# Side-chain edits in an antibody Fv against a DUF5615 protein

A valine sits one place from the end of the target chain, a bacterial DUF5615 domain-containing protein. Its branched, nonpolar side chain stands out in a tail otherwise made of arginine, serine and glycine.

Target sequence: MKILADENVFEPIIEYLRSKGYEVISVRSPELSGASDDEIYQKAVRGKLTIVTMDKDFLRIRRFPPDACGGIILIKIYRRRVDETTEIFRSRFEQLNEQKIQGKLVIITSEGIRIRSSVG

Starting Fv: VH: QVQLVQSGAEVKKPGASVKVSCKASGYTLTDYYIHWVRQAPGQGLEWMGRIVIGIDYTKYAPRLQDRVTMTRDTSTSTVYMELSSLRSEDTAVYYCARFNDFGDGMDYWGQGTTVTVSS VL: DVVMTQSPLSLPVTLGQPASISCKSSQSLRLDISSSALNWFQQRPGQSPRRLIYEASNRDSGVPDRFSGSGSGTDFTLKISRVEAEDVGVYYCMQSYELPITFGQGTRLEIK

Structure prediction before any mutation:
């Protein structure tokens, strides 16, 4: 699974994902800096990348169908420190596998995980 | 109120094509997906495919993907399903159905279009 | 593909009595701890299907409260607490978890 992390994803989360063996491409890289959500999404479609984001605009599955890319993981955690957000993400992500993520919108909150269907 | 109004019944010969229309009213077409489902006489429901209206993105049932095309015309709030190389087993009622962007099941259906394929 | 299996396929019921229809999926349809991507439809004779239930247990607007859905994961049930004459038709479950969308075989409800 290859991951595209948008600019708002905390660096400790990127480090965790890399520690699990995933290739992570960051939008903070010079070639992607300032990219719109549409540009990020199109890169994920072309490369069959899994998007990891904190931007709730990716809830709009009619604009960002998760089955056209590798899937979308939305970190929907607010008003928490970076270390708390990272630990919540880590504990929820350990419950997932590539099968549950592929082609899906996976929403991670402090309360749990919700999977949104790619069927429409 | 939401309505999906489909084109009228069709009688076709084997090998021909059929194009069924589905005109949406009472809502903004680009806010929803349109799915197509067919029902052969006395049979259950078979999903054919769907179209994401706003970005013209389609997915088809694997059994049909080389014969089916779904398109839209947002200026007339209409979607189309075209099935080519018709066979007698394609005789069915063809429905369009609306799907919201949260993945909740098909909340509104068209009235159905009967397609009869006979020699 | 996710296989959806309904039982019974034929359901004769006395007016005013309860009815229960089972739907089982070959894979988990769970979206979260409390919901699954399972929908129920009613098709009256000569009509288009009508959605009754979405996300396993949420009744659609305008659907009478005698209809209820329950279950999660792979096992789901549609119940009608008191069958009325207008309930005659075929009932389908449908999974909306992944493509291709698949339906159960249908359950024909008749008044005996």
């Amino acid at each position: 699974m290859k991951i595209l992390a948008d600019e708002n994803v905390f660096e400790p989360i990127i480090e965790y994902l890399r520690s699990k063996g995933y290739e992570v491409i960051s939008v903070r890289s010079p070639e992607l800096s300032g990219a719109s959500d549409d540009e990020i999404y199109q890169k994920a479609v072309r490369g069959k990348l899994t998007i990891v984001t904190m931007d709730k605009d990716f809830l709009r599955i009619r604009r960002f169908p998760p089955d056209a890319c590798g899937g979308i993981i939305l970190i929907k955690i607010y008003r928490r420190r970076v270390d708390e957000t990272t630990e919540i993400f880590r504990s929820r992500f350990e419950q997932l596998n590539e099968q549950k993520i592929q082609g899906k919108l996976v929403i991670i909150t402090s309360e749990g995980i919700r999977i949104r269907s790619s069927v429409g | 109120q939401v309505q999906l109004v489909q084109s009228g019944a069709e009688v076709k010969k084997p090998g021909a094509s059929v194009k069924v229309s589905c005109k949406a009213s009472g809502y903004t077409l680009t806010d929803y997906y349109i799915h197509w489902v067919r029902q052969a006489p006395g049979q259950g429901l078979e999903w054919m495919g769907r179209i994401v209206i706003g970005i013209d993105y389609t997915k088809y049932a694997p059994r049909l993907q080389d014969r089916v095309t779904m398109t839209r015309d947002t200026s007339t709030s209409t979607v189309y399903m075209e099935l080519s190389s018709l066979r007698s087993e394609d005789t069915a009622v063809y429905y369009c159905a609306r799907f919201n962007d949260f993945g909740d099941g098909m909340d509104y259906w068209g009235q159905g279009t009967t397609v009869t394929v006979s020699s | 593909d996710v296989v959806m299996t309904q039982s019974p396929l034929s359901l004769p019921v006395t007016l005013g009595q309860p009815a229960s229809i089972s739907c089982k999926s070959s894979q988990s349809l769970r979206l979260d701890i409390s919901s699954s991507a399972l929908n129920w439809f009613q098709q009256r004779p000569g009509q288009s299907p009508r959605r009754l239930i979405y996300e396993a247990s949420n009744r659609d607007s305008g659907v009478p409260d005698r209809f209820s859905g329950s279950g999660s994961g792979t096992d789901f049930t549609l119940k009608i607490s008191r069958v009325e004459a207008e309930d005659v038709g075929v009932y389908y479950c449908m999974q909306s978890y992944e493509l291709p969308i698949t339906f159960g075989q249908g359950t024909r409800l008749e008044i005996k």

Binder residues carry H: for the heavy chain or L: for the light chain, and target residues have no prefix. Numbering runs sequentially along each chain. All structures and outcomes here come from computation, and none has been measured in an assay.

## H:Phe102→Met

Predicted binding by the H:Phe102→Met variant surpasses that of the starting design. The starting Fv cannot be placed reliably on the target, whereas the variant rests this CDR-H3 methionine against Arg116. A flexible side chain may follow the arginine's aliphatic stem more easily than a rigid ring does. This variant becomes the current lead.

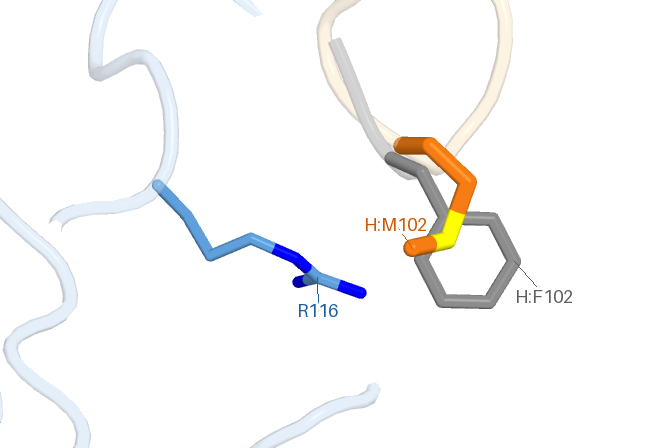
H:Phe102→Met beside Arg116, with the old side chain in gray, the new one in orange and the target in blue. These views use one predicted model apiece and draw its polar contacts as dashes; a bond that most other predictions lack is treated as absent in the text.

## L:Ser35→Arg and L:Glu98→Asp

The form with L:Ser35→Arg and L:Glu98→Asp is predicted to perform far worse than the current lead. In the lead, L:Ser35 of CDR-L1 hydrogen-bonds to Arg114, and L:Glu98 of CDR-L3 forms a salt bridge with Lys104. The variant has no dependable binding geometry. The new arginine may repel Arg114, and the shorter acid may fall short of Lys104, but the effects cannot be separated. Neither edit is kept.

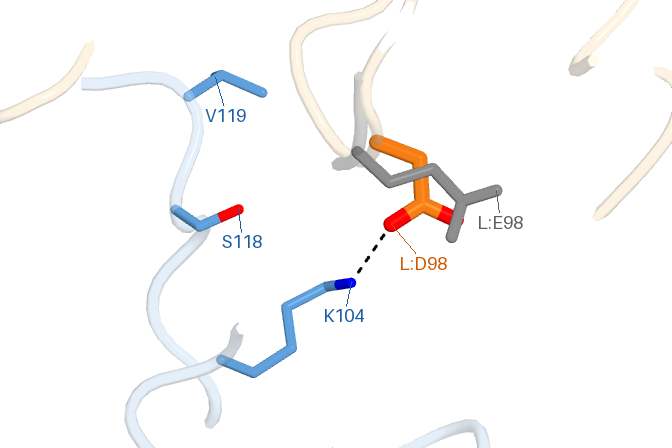
L:Glu98→Asp with target Lys104, Ser118 and Val119.

## L:Arg30→Phe

Under L:Arg30→Phe, the interface is expected to become weaker. This CDR-L1 arginine makes no persistent contact with the target, yet with phenylalanine the placement of the Fv becomes uncertain. The contacts do not explain the loss, and the arginine stays.

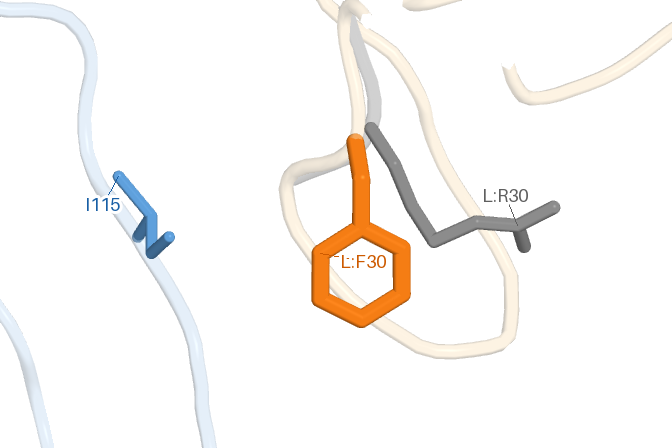
L:Arg30→Phe with target Ile115.

## H:Gly103→Phe and L:Asp32→Tyr

Given H:Gly103→Phe and L:Asp32→Tyr, predicted binding drops sharply. In the lead, H:Gly103 of CDR-H3 grazes Ser117, while L:Asp32 of CDR-L1 lies against Arg114 and pairs with its charge. The variant yields no well-defined complex. Tyrosine gives up the negative charge, and phenylalanine may crowd a space suited to glycine. Either could be responsible, and both are dropped.

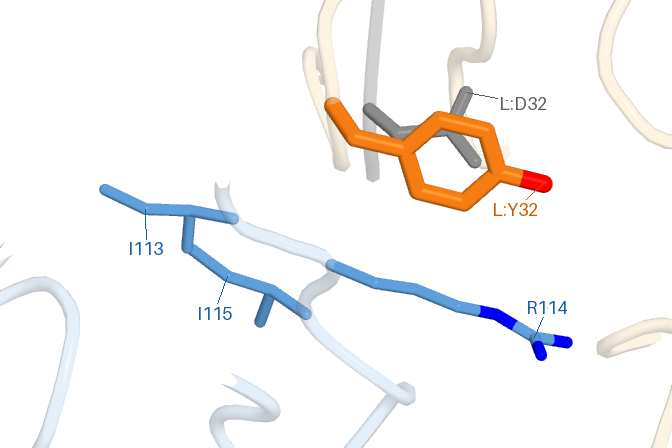
L:Asp32→Tyr with target Ile113, Arg114 and Ile115.

## H:Gly54→Glu

The binder with H:Gly54→Glu is a stronger predicted hit than the current lead. Glycine at this CDR-H2 position has no lasting partner, but glutamate reaches Arg63, packing against it and forming a salt bridge. Nearby, H:Tyr57 gains a hydrogen bond and packing with Asp67, and H:Lys59 gains a salt bridge to it, although H:Met102 leaves Arg116. An acid plausibly suits this arginine-rich target loop and helps seat the rest of CDR-H2. The edit is carried forward.

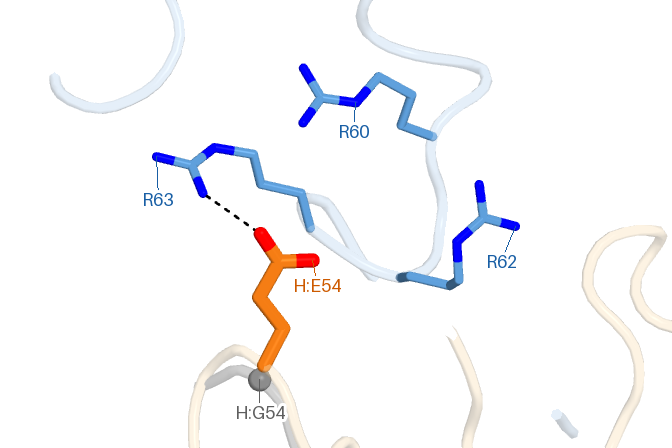
H:Gly54→Glu with target Arg60, Arg62 and Arg63.

## H:Phe99→Ile and L:Leu99→Phe

Modelled binding by the variant with H:Phe99→Ile and L:Leu99→Phe far surpasses that of the current lead. In CDR-H3, phenylalanine touches Val119 and Gly120, whereas isoleucine keeps only Val119. In CDR-L3, the leucine's contact with Val119 gives way to a ring lying against Asp67 and Ser118.

Elsewhere, H:Ile55 meets Arg63 and H:Asp101 hydrogen-bonds to Ser117. H:Lys59 trades its salt bridge with Asp67 for packing, H:Tyr33 leaves Arg62, and H:Arg50 loses its bond to the Ser118 backbone. Redistributing bulk may fit the target's tail better, though neither edit can be credited alone. Both enter the lead.

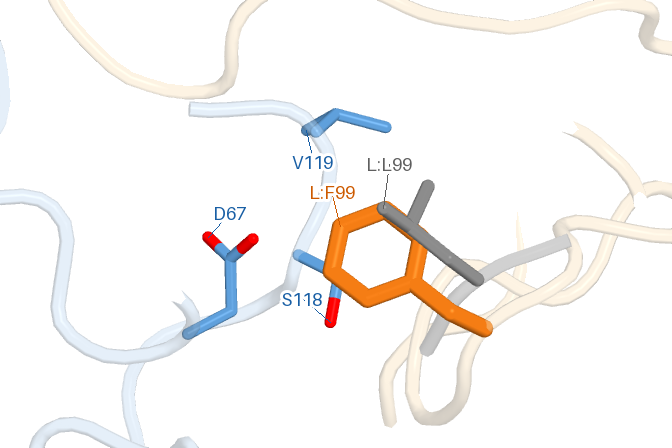
L:Leu99→Phe with target Asp67, Ser118 and Val119.

## L:Glu55→Asp

Against the target, the L:Glu55→Asp form is predicted to perform far worse than the current lead. The CDR-L2 glutamate forms a salt bridge with Arg114, but aspartate finds no stable partner. The heavy chain's contacts shift too, with H:Asp31 and H:Glu54 losing their salt bridges to Arg62. Because the charge is unchanged, the likely cause is reach: aspartate is one methylene shorter. Glutamate is retained.

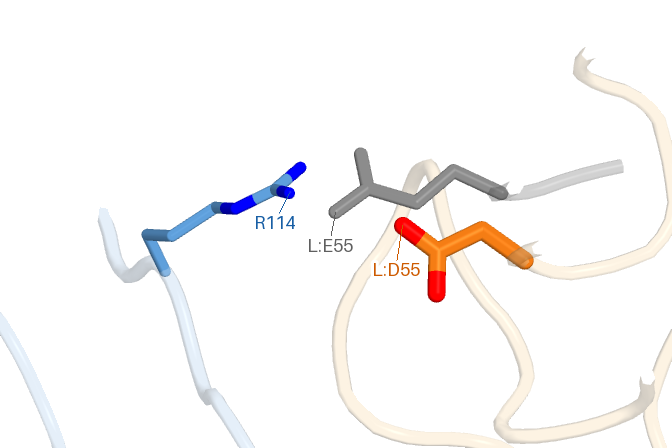
L:Glu55→Asp with target Arg114.

## H:Asn100→Phe and L:Tyr97→Arg

Under H:Asn100→Phe and L:Tyr97→Arg, the computed interface becomes much weaker. The CDR-H3 position only skims the target's tail with either side chain. In CDR-L3, tyrosine packs against Lys104 and Ile115 and makes a backbone hydrogen bond to Ser118. Arginine instead makes a backbone hydrogen bond to Lys104 and brings its positive charge close to that lysine. H:Ile99 also leaves Val119, and H:Lys59 leaves Asp67. Repulsion and lost packing are plausible causes, but the heavy-chain edit may contribute. Neither is kept.

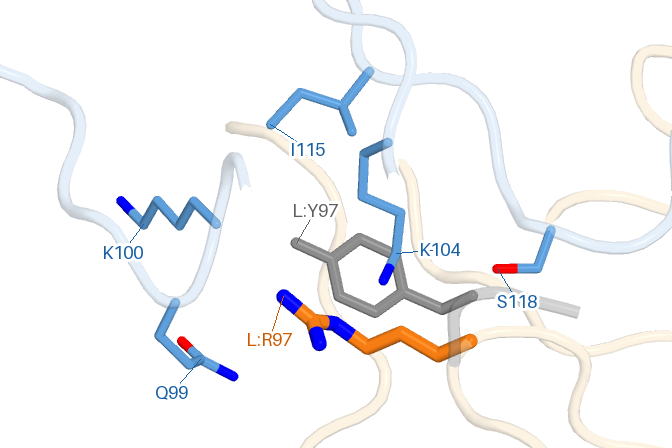
L:Tyr97→Arg with target Gln99, Lys100, Lys104, Ile115 and Ser118.

## H:Asp31→Asn

Given H:Asp31→Asn, predicted binding stays about level. The salt bridge from this CDR-H1 position to Arg62 becomes a hydrogen bond, which suggests that a neutral polar partner is enough here. With no clear gain, the lead keeps aspartate.

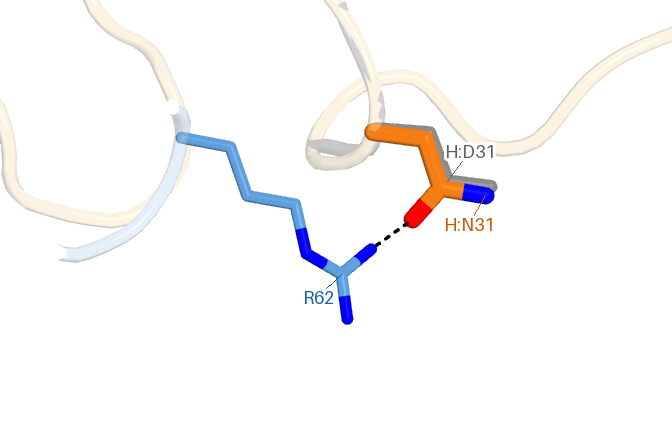
H:Asp31→Asn with target Arg62.

## L:Ala37→Val

The binder with L:Ala37→Val is a far weaker predicted hit than the current lead. This CDR-L1 alanine only brushes Ser117, yet with valine no reliable complex emerges. There may be no room for a branched side chain, either against the target or within the Fv. Alanine stays.

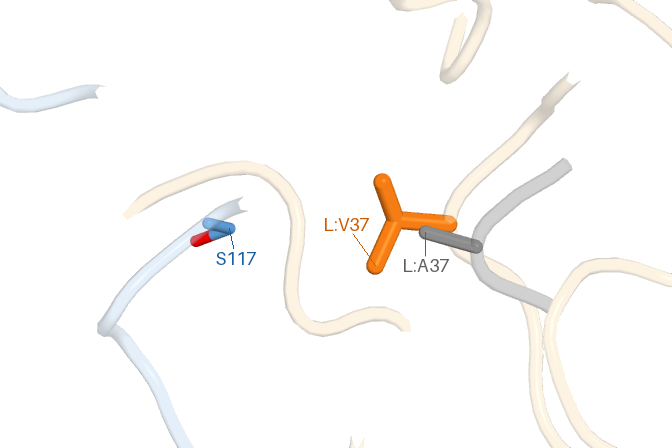
L:Ala37→Val with target Ser117.

## H:Val52→Ala

Computed binding by the H:Val52→Ala variant resembles that of the current lead. Valine in CDR-H2 sits against Arg62 and Pro65, while alanine just reaches Pro65. H:Asp31 and H:Glu54 lose their salt bridges to Arg62, but H:Tyr32 and H:Tyr33 now pack against it, and H:Ile55 meets Tyr41. These gains may offset the losses. The lead is unchanged.

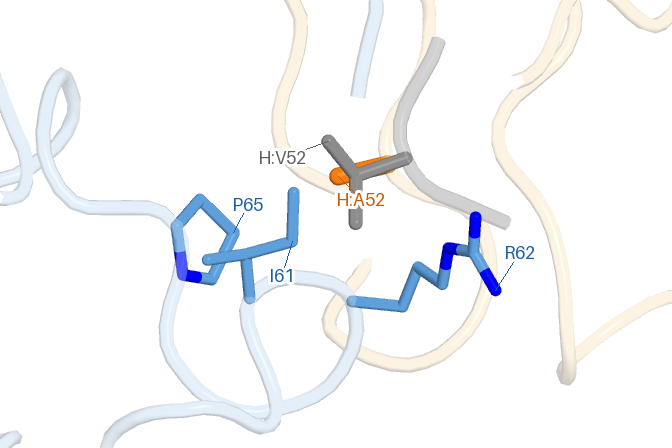
H:Val52→Ala with target Ile61, Arg62 and Pro65.

## L:Glu98→Tyr

The L:Glu98→Tyr form is expected to perform worse than the current lead. The salt bridge to Lys104 gives way to glancing contacts with Gln99, Lys100, Lys104 and Ser118. New hydrogen bonds involving backbone atoms appear at Lys100 and Ser118, but L:Ser96 and L:Ile101 stop packing against Val119. The additions apparently do not repay the lost charge pair and packing, and glutamate remains.

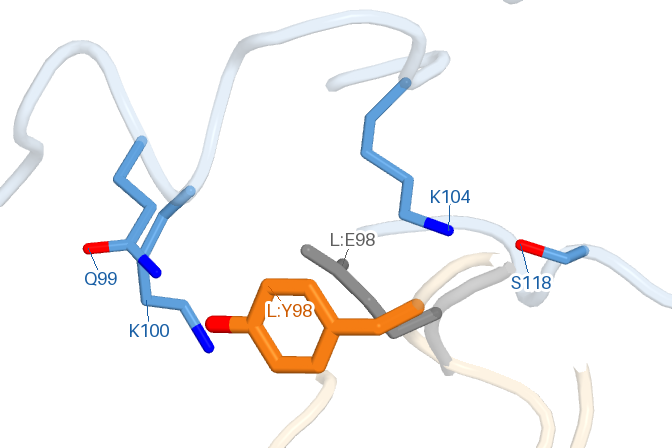
L:Glu98→Tyr with target Gln99, Lys100, Lys104 and Ser118.

## H:His35→Ala and L:Leu31→Tyr

Under H:His35→Ala and L:Leu31→Tyr, the modelled interface becomes much weaker. In the lead, H:His35 of CDR-H1 packs against Val119 and hydrogen-bonds to its backbone. L:Leu31 of CDR-L1 pairs backbone to backbone with Ile115 and lies against Ile115 and Ser117. The variant cannot be positioned with confidence. Alanine cannot supply the histidine's bond, and tyrosine may disturb the backbone pairing, but their separate costs are unknown. Both edits are discarded.

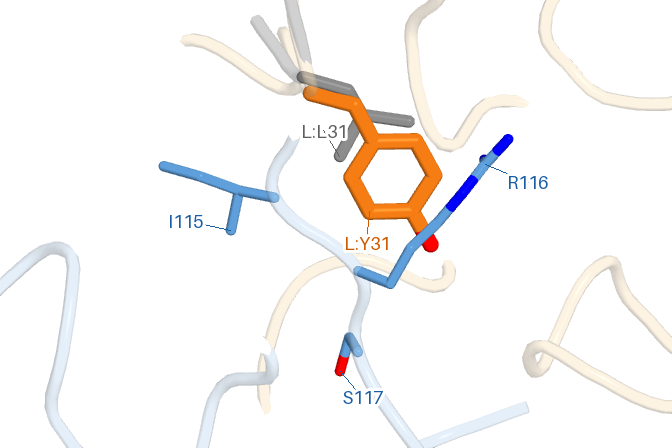
L:Leu31→Tyr with target Ile115, Arg116 and Ser117.

## L:Ile101→Leu

Given L:Ile101→Leu, expected binding stays about level. Both isomers pack against Val119 from CDR-L3, although H:Tyr33 loses its own contact with that valine in the variant. Either aliphatic shape seems to serve, and the lead keeps isoleucine.

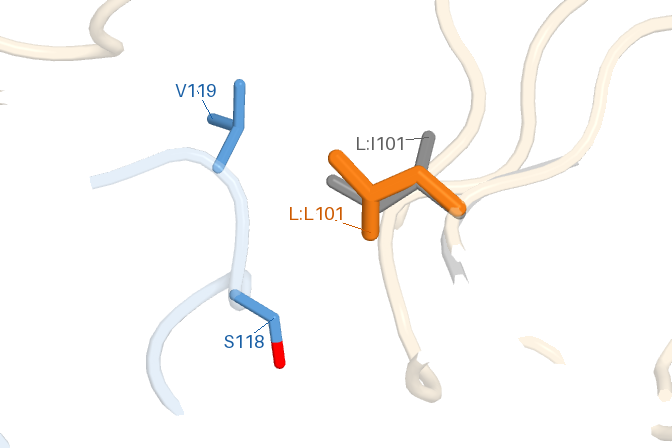
L:Ile101→Leu with target Ser118 and Val119.

## The resulting design and what the target favors

The best design of the series carries H:Phe102→Met, H:Gly54→Glu, H:Phe99→Ile and L:Leu99→Phe. Its interface is modelled with confidence, and its predicted binding is far better than that of the start.

Final Fv: VH: QVQLVQSGAEVKKPGASVKVSCKASGYTLTDYYIHWVRQAPGQGLEWMGRIVIEIDYTKYAPRLQDRVTMTRDTSTSTVYMELSSLRSEDTAVYYCARINDMGDGMDYWGQGTTVTVSS VL: DVVMTQSPLSLPVTLGQPASISCKSSQSLRLDISSSALNWFQQRPGQSPRRLIYEASNRDSGVPDRFSGSGSGTDFTLKISRVEAEDVGVYYCMQSYEFPITFGQGTRLEIK

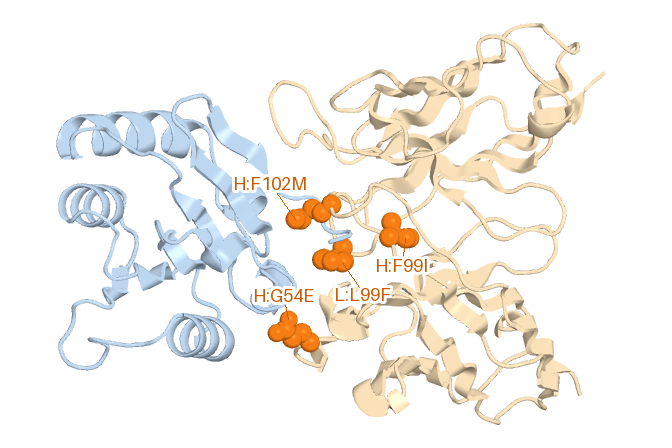
The whole final complex, with the target in pale blue, the binder in pale orange and the side chains that differ from the start as orange spheres.

The predictions favor a close, largely nonpolar enclosure for Val119, lined by H:Tyr33, H:His35, H:Ile99 and isoleucine or leucine at L:101. Hydrogen bonds from L:Leu31, L:Ser96, H:His35 and H:Asp101 hold the backbone at the target's end. Methionine is preferred to phenylalanine at H:102, beside Arg116, and H:Ile99 and L:Phe99 are favored as a pair. The rings of H:Tyr57 and L:Tyr97 extend the packing to Asp67 and Lys104, respectively.

Around this core, the predictions favor acids facing the target's basic residues: H:Glu54 at Arg62 and Arg63, L:Asp32 and L:Glu55 at Arg114, L:Glu98 at Lys104, and H:Asp101 at Arg116. There is latitude for asparagine at H:31 and alanine at H:52.

They disfavor shortening L:Glu55, enlarging L:Ala37 to valine, and placing tyrosine at L:98 or phenylalanine at L:30. Less certainly, since the evidence comes from paired edits, they also argue against new positive charge near Arg114 or Lys104 and against bulky rings at L:31 and L:32, alongside the target's last strand.